Changing a minibinder against an anti-anti-sigma factor

The target is an anti-anti-sigma factor from Allokutzneria albata.

Target sequence: MIRLPLSGVLNMASAPEVLRRVHRAVASAPRGTCVVLDLDDVVLLAAAGLTTLVAARQFGRAVGVPVRFVCTQPRLVKLIRQCGLEDELPVHHDAPTAVRGLPPAPRSPQ

Starting binder sequence: MDVLERGRLIVKIYYHPIGNQVFAPIAIYDKEKDRYRPGELVIADTLEEARRRALEYARRVLS

Modelled complex:
């Protein structure tokens, strides 16, 4: 697993850096390795940020390197769902779950 | 998306307009190894320029 923590505002200004980071991680990924984008320090996810995450996942899929997402922030998870992107951006509660590709748990294990 | 094929290789170019730029990641499929590898990442201010640069790269890969 290659973990990429993202932070701050994901928008059109940050999109080039995000995609360059994903491209480097995908290019360096050993066979059988996935890239995990960790969204837990993201403050704001703008429309261009959502498009950037979709593009990142599509590129990984195209070259056989899965790109997965981690986020525990309910506001961001709800935003993705409300935008109809839950199938394009499947979000997991933690990195081990994202690596296994298991669906998000329907309720907190607490 | 553009697709170029020559011999053992297929080059696929994806185009993502994000903000005021176009991002064109490139994937290369090797038919003999049955394997993809990432090519160049092109970032340009217009689709025309991104496509021109991506196709130029693809032609070099396929030469």
């Amino acid at each position: 697993m290659i973990r990429l923590p993202l932070s701050g505002v994901l928008n059109m200004a940050s999109a080039p850096e995000v995609l360059r980071r994903v491209h480097r991680a995908v290019a360096s990924a050993p066979r059988g390795t996935c890239v995990v984008l960790d969204l837990d320090d993201v403050v704001l996810l703008a429309a261009a940020g959502l498009t950037t995450l979709v593009a990142a996942r599509q590129f990984g899929r195209a070259v056989g390197v899965p790109v997965r997402f981690v986020c525990t922030q309910p506001r961001l998870v709800k935003l993705i769902r409300q935008c109809g992107l839950e199938d394009e951006l499947p979000v997991h509660h933690d990195a081990p779950t994202a690596v296994r590709g298991l669906p998000p748990a329907p309720r907190s294990p607490q | 998306m553009d697709v170029l094929e020559r011999g053992r290789l297929i080059v696929k170019i994806y185009y993502h307009p994000i903000g005021n730029q176009v991002f064109a990641p490139i994937a290369i499929y090797d038919k003999e190894k049955d394997r993809y590898r990432p090519g160049e990442l092109v970032i340009a201010d217009t689709l025309e320029e991104a496509r021109r640069r991506a196709l130029e790269y693809a032609r070099r890969v396929l030469s």

All structures and binding outcomes here are predicted from models of the complex, not measured.

The first design makes the change E40K in the starting binder, whose E40 lies on strand 5 and only grazes target H23. The predicted effect on binding is a decrease, so the start remains the running best. The variant cannot be placed reliably on the target. Reversing the charge may be responsible, but such a faint contact explains little.

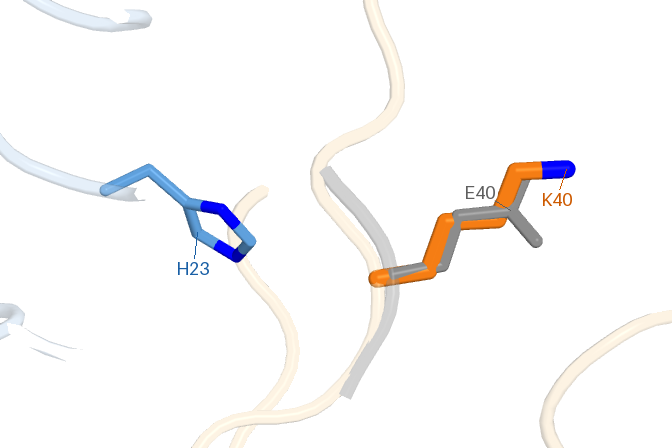
E40K near target H23, with the old side chain gray, the new one orange and the target residue blue. The close-ups each come from a single predicted structure, whose polar contacts are dashed; the description keeps to bonds found in a majority of the models.

The next design carries L41F, also on strand 5, where the leucine rests against R20 and H23 of a target helix. Modelled in complex with the target, the variant seems about as good a binder as the running best, and it is not kept. The phenylalanine meets target L19 and R20, while binder Q21 and F23 gain contact with target M12. The ring seems to trade one packing arrangement for a comparable one.

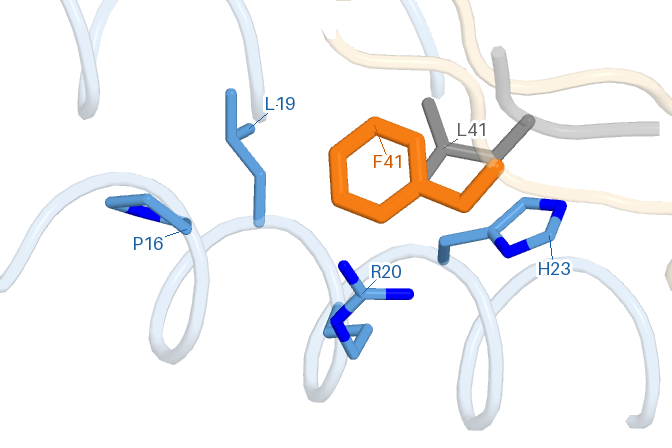
L41F with target P16, L19, R20 and H23.

P17N replaces a strand 3 proline that brushes target T51. Should it be adopted, the target is expected to be held about equally tightly, and the proline stays. Asparagine makes the same marginal contact, suggesting that neither side chain contributes much to the interface.

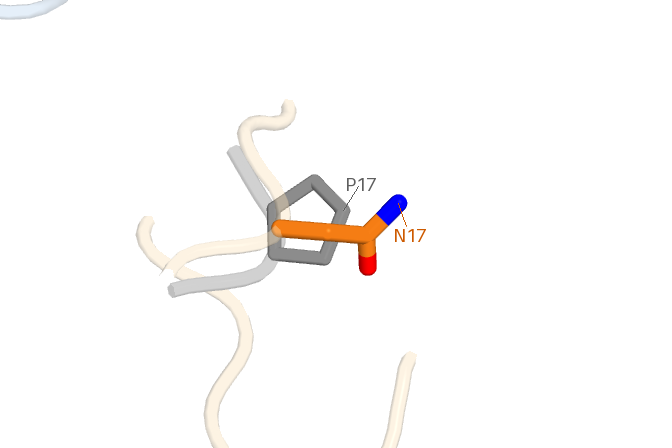
P17N, with no target residue near enough to draw.

I18Y, N20Y and L41D come together. Binder I18 on strand 3 lies against target T51, loop residue N20 grazes target M12, and L41 covers target R20 and H23. The predicted result is a large decrease in binding, and all three are dropped. No dependable pose emerges. The tyrosines may be too bulky, or aspartate may cost the nonpolar packing of leucine; the effects cannot be separated.

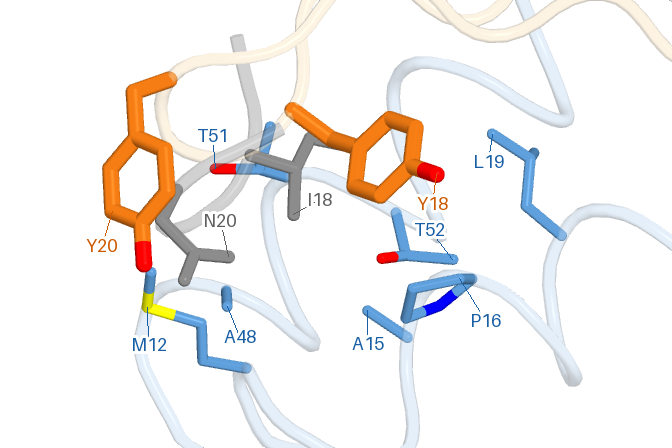
I18Y and N20Y with target M12, A15, P16, L19, A48, T51 and T52.

Another design combines Q21K, A27G and R35Y. On binder strand 4, Q21 skims target P16 and A27 skims target A62 and V63, while R35 on strand 5 sits near the likewise positive target R31. The modelled variant appears to be a far weaker binder and is set aside. Its placement is uncertain. Glycine tends to destabilize strands, which could outweigh any relief of charge repulsion.

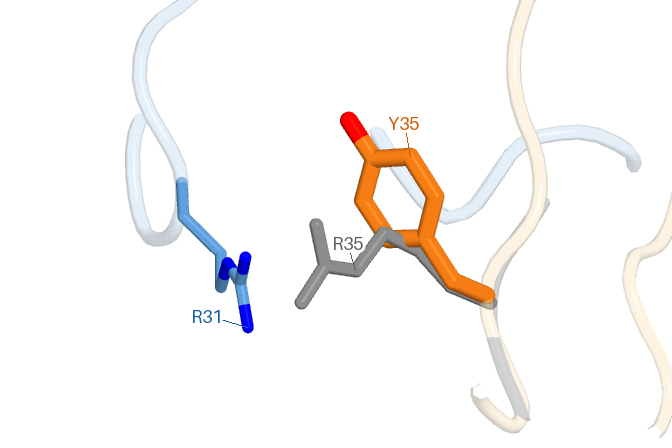
R35Y near target R31, with the variant laid onto the running best's pose.

N20M, E40T and L41E alter two residues that lightly touch target M12 and H23, respectively, and the leucine against target R20 and H23. With these changes, the target is predicted to be held far more weakly, so the running best stands. There is no reliable pose to inspect. Glutamate might seem a natural partner for target R20, but both designs with an acid at binder position 41 fare badly, although each carries other changes.

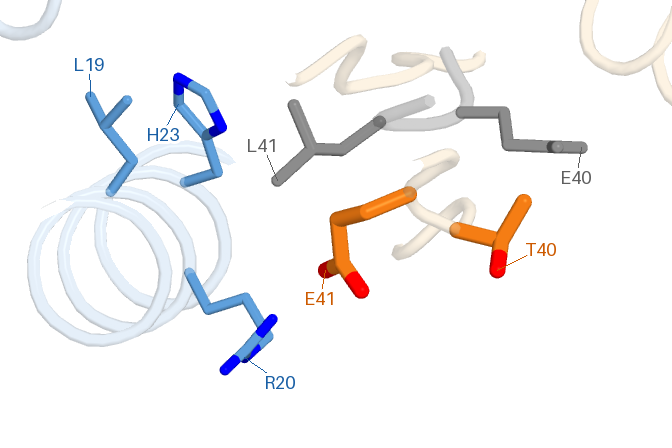
L41E and E40T with target L19, R20 and H23.

Next come P25D, Y36W and L41F. Binder P25 on strand 4 contacts target F59, Y36 on strand 5 contacts target V63, and L41 contacts target R20 and H23. The computed effect on binding is a steep decrease, and the set is discarded. The binder finds no convincing position. Since L41F alone makes little difference, suspicion falls on placing a charge beside the target's F59 ring or crowding its V63 with tryptophan.

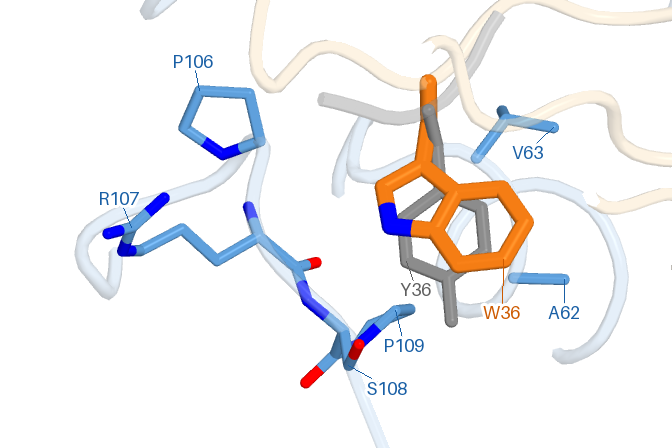
Y36W with target A62, V63 and P106 through P109.

R35D, on its own, reverses the charge of the binder arginine near target R31. In the modelled complex, this variant seems no different as a binder, and R35 is retained. The aspartate forms a salt bridge with target R31, and the pose shifts. Salt bridges often bring little net gain because water already solvates both charges well, and the shift may also offset a benefit.

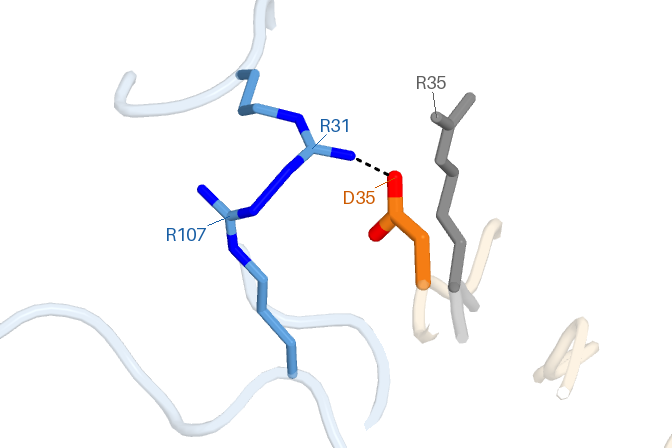
R35D with target R31 and R107.

Y14E, Q21K and P38E change a loop tyrosine against target A62, the glutamine grazing target P16, and a strand 5 proline against target A27 and F59. Should they be adopted, the expected hold on the target is much weaker, so none is carried forward. The complex is too uncertain to read, but two acids now replace residues facing nonpolar surface, which probably offers little compensation for stripping away their water.

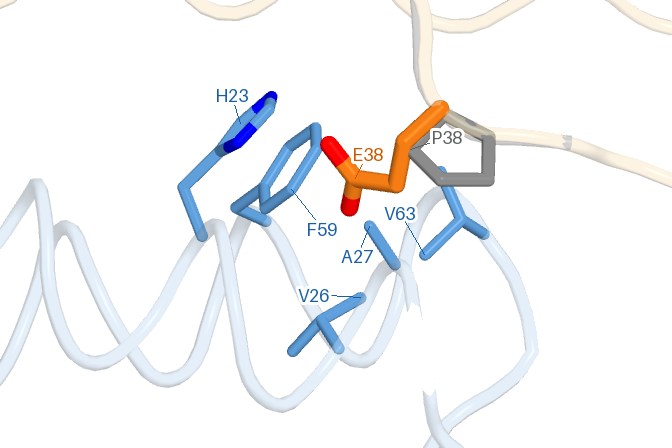
P38E, laid onto the running best's pose, with target H23, V26, A27, F59 and V63.

D34G removes a strand 5 side chain that has no consistent contact with the target. The predicted change in binding is an increase, and this design becomes the running best. Glycine makes no consistent contact either, so direct contacts do not explain the gain. Its backbone freedom may help the strand settle. The designs that follow carry G34.

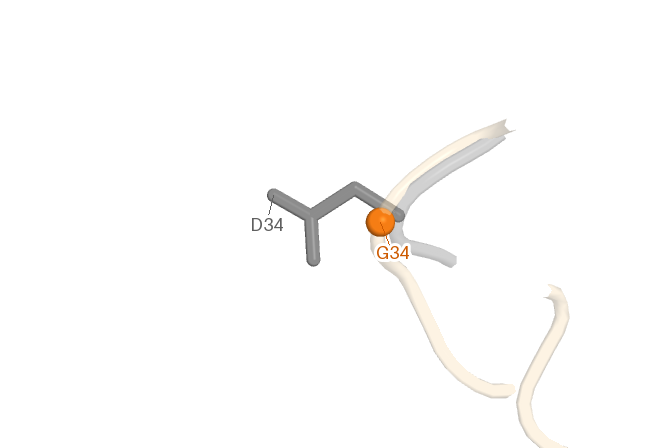
D34G, with no target residue close enough to show.

L41W enlarges the leucine, which in the new running best touches target L19, R20 and H23. Modelled with the target, the variant looks like a much weaker binder, and leucine stays. No trustworthy pose is found. Tryptophan's double ring may be too large to sit against this part of the helix.

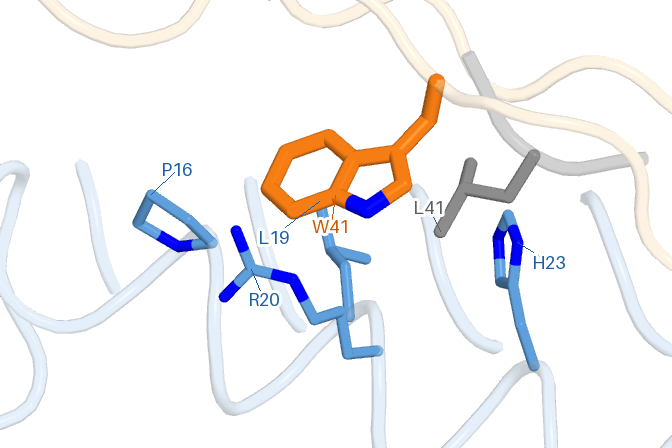
L41W with target P16, L19, R20 and H23.

G19W, P25Y and P38M are made together. Binder G19, in a loop, just reaches target M12; P25 meets target F59; and P38 nestles among target V26, A27, F59 and V63. If these are adopted, the target is predicted to be held far more loosely, so they are left behind. The pose is unresolved. All three add bulk and alter backbone preferences, either of which could spoil a close fit.

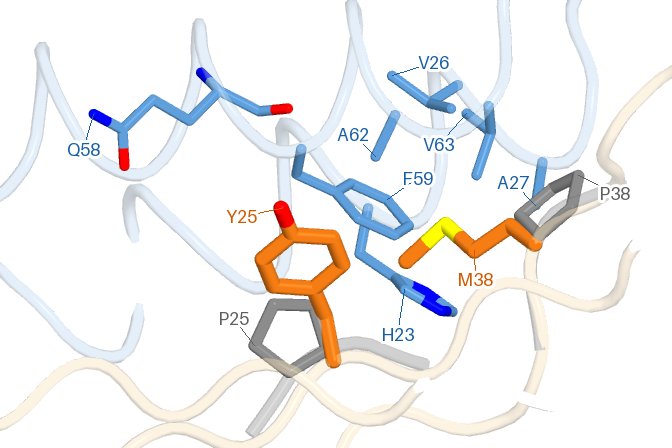
P38M and P25Y, overlaid on the running best's pose, with target H23, V26, A27, Q58, F59, A62 and V63.

L41F returns, now alongside G34, replacing the leucine on target L19, R20 and H23. The computed effect is a decrease in binding, and the running best is unchanged. Phenylalanine touches the same residues, so the contacts do not account for the loss. The same change is roughly neutral in the starting binder, which suggests that its value depends on the surrounding sequence.

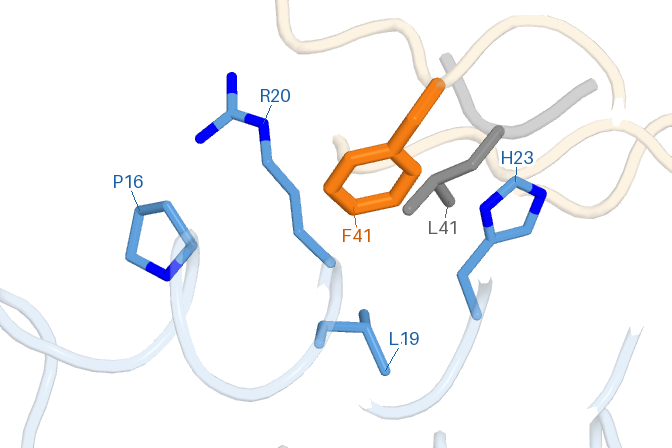
L41F beside target P16, L19, R20 and H23.

L41Y puts tyrosine in place of that same leucine against target L19, R20 and H23. The variant, as modelled, is seemingly a far weaker binder and is not kept. Unlike the phenylalanine version, it has no well-defined pose. The two differ only by a hydroxyl, which may lack room or a hydrogen-bonding partner.

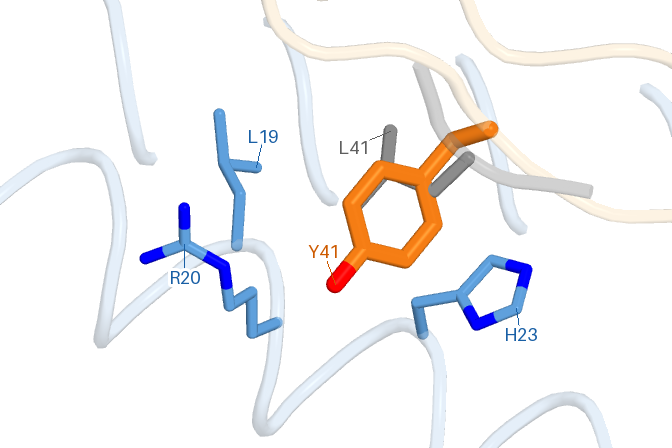
L41Y, superimposed on the running best's pose, with target L19, R20 and H23.

A27G, P38H and G39N follow. Binder A27 brushes target A62 and V63, P38 sits among target V26, A27, F59 and V63, and the backbone of G39 on strand 5 hydrogen-bonds to target H23. Adopting them is expected to weaken the hold on the target greatly, so all are dropped. The variant cannot be positioned with confidence. A looser strand, a polar ring on a nonpolar patch, or a disturbed backbone bond could each contribute.

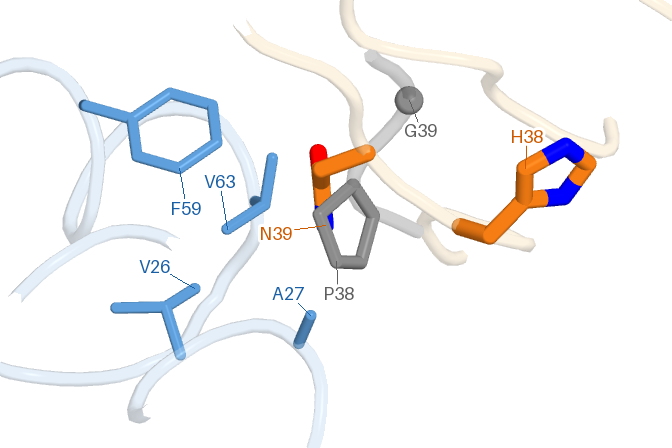
P38H and G39N, laid onto the running best's pose, with target V26, A27, F59 and V63.

L41A shortens the leucine spanning target L19, R20 and H23 to a methyl group. The predicted change is a large decrease in binding, and leucine again remains. No reliable pose results. Alanine probably cannot reach across this surface, so the position appears sensitive to too little bulk as well as too much.

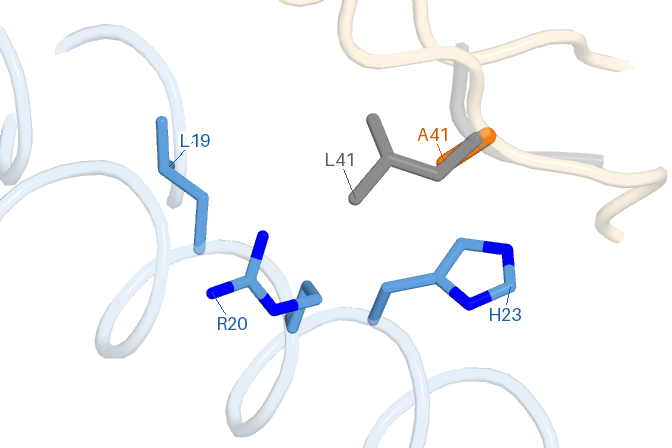
L41A with target L19, R20 and H23.

The next design combines Y14P, H16F and L41F. Binder Y14 lies on target A62, H16 on strand 3 meets target A55 and Q58, and L41 meets target L19, R20 and H23. Modelled in the complex, this variant appears to be a far stronger binder and becomes the running best, with all three changes carried forward.

Binder P14 now touches target F59, as does F16, which also keeps the contacts with target A55 and Q58. F41 retains the leucine's partners. Elsewhere, binder K12 gains a hydrogen bond to the backbone of target A62, and I18 reaches target A48 and T52, while P38 leaves target F59 and G39 loses its bond to target H23. Nonpolar packing around target F59 plausibly drives the gain. L41F alone is unfavorable in the same background, which points to the other two changes or to the combination, but no single change can be credited.

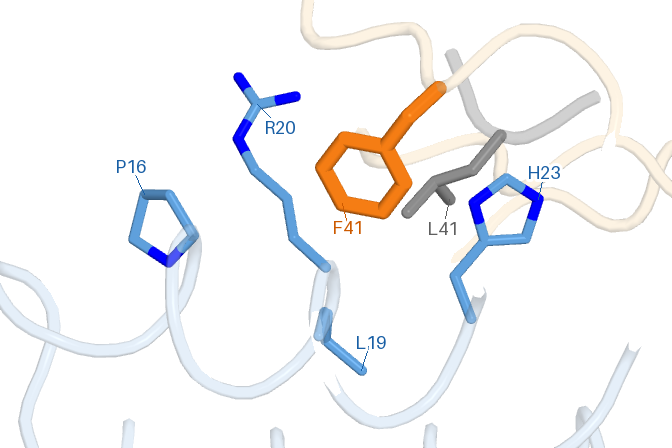
L41F in the combined design, with target P16, L19, R20 and H23.

F16Y, P17M and A27V change the binder ring on target A55, Q58 and F59, the proline grazing target T51, and the alanine now against target F59. Should they be adopted, the target is predicted to be held about as tightly, so the running best stands. Binder Y16 keeps its packing and hydrogen-bonds to the backbone of target F59, M17 stays marginal, and V27 touches target A27, F59 and V63. However, binder K12 loses its bond to target A62, and binder R37 loses a backbone-to-backbone bond with target A27. The gains and losses may cancel.

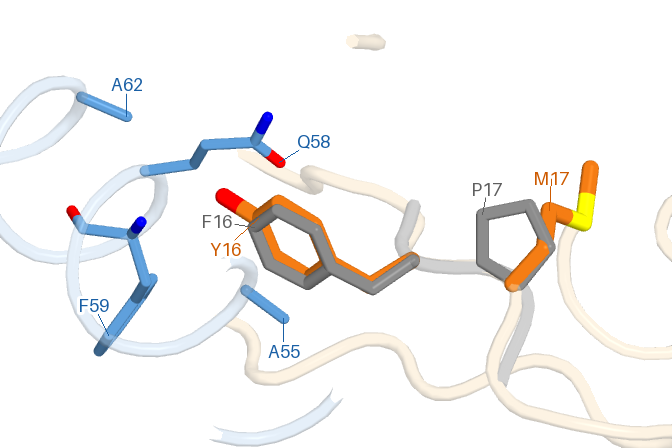
F16Y and P17M with target A55, Q58, F59 and A62.

F23R replaces a strand 4 phenylalanine that covers target M12, A15, P16 and L19. The predicted effect is a large decrease in binding, and F23 stays. Arginine reaches only target P16 and L19, while binder F41 loses contact with target H23 and binder I43 with target P16. A flexible, charged side chain probably suits this hydrophobic patch poorly and loosens the neighboring packing too.

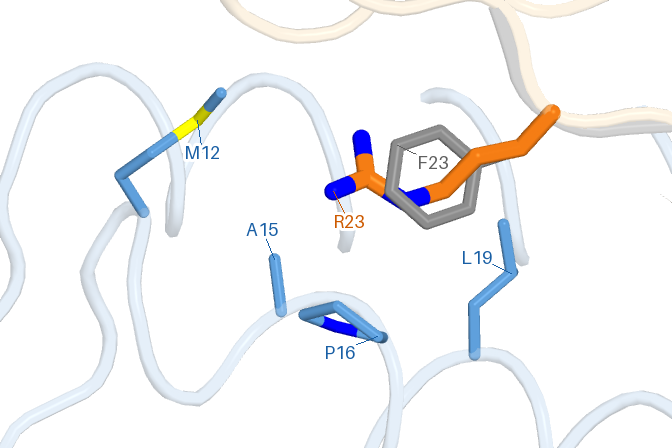
F23R with target M12, A15, P16 and L19.

The best design overall carries Y14P, H16F, D34G and L41F, and is predicted to bind far better than the start, with a confidently modelled interface.

Final binder sequence: MDVLERGRLIVKIPYFPIGNQVFAPIAIYDKEKGRYRPGEFVIADTLEEARRRALEYARRVLS

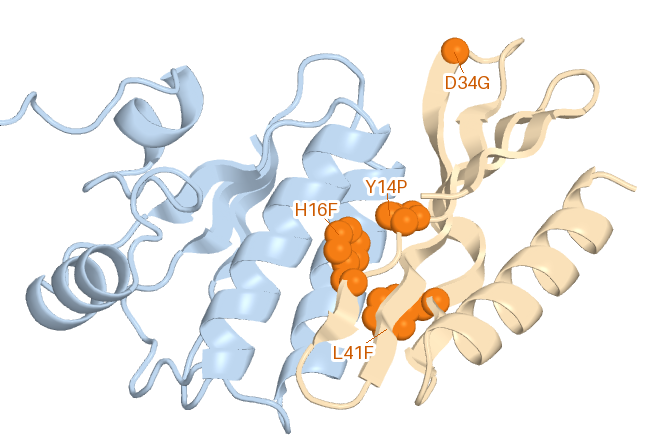
The whole final complex, with the target pale blue, the binder pale orange and the side chains that differ from the start as orange spheres.

The predictions favor a binder that lays mostly nonpolar side chains across the target's helices. At binder position 23, they strongly prefer phenylalanine to arginine against target M12, A15, P16 and L19. Binder P14 and F16, introduced together with F41, join P25 and A27 around target F59. Binder I18 covers target M12, A48, T51 and T52, while Y36 and P38 meet target A27. Hydrogen bonds involving backbone atoms link binder K12, I26 and R37 to target A62, H23 and A27, respectively. Glycine is favored over aspartate at binder position 34 despite making no steady contact.

Against target L19, R20 and H23, the predictions favor a hydrophobic residue of moderate size at binder position 41: leucine, or phenylalanine when accompanied by P14 and F16. They disfavor alanine, tyrosine and tryptophan there. They also argue against acids at binder positions 14, 25, 38 and 41, and against replacing the prolines at 25 and 38, though that evidence comes only from combined changes. Designs that add a salt bridge to target R31 or a hydrogen bond to target F59 bring no net predicted gain, so well-fitted nonpolar packing appears to matter most.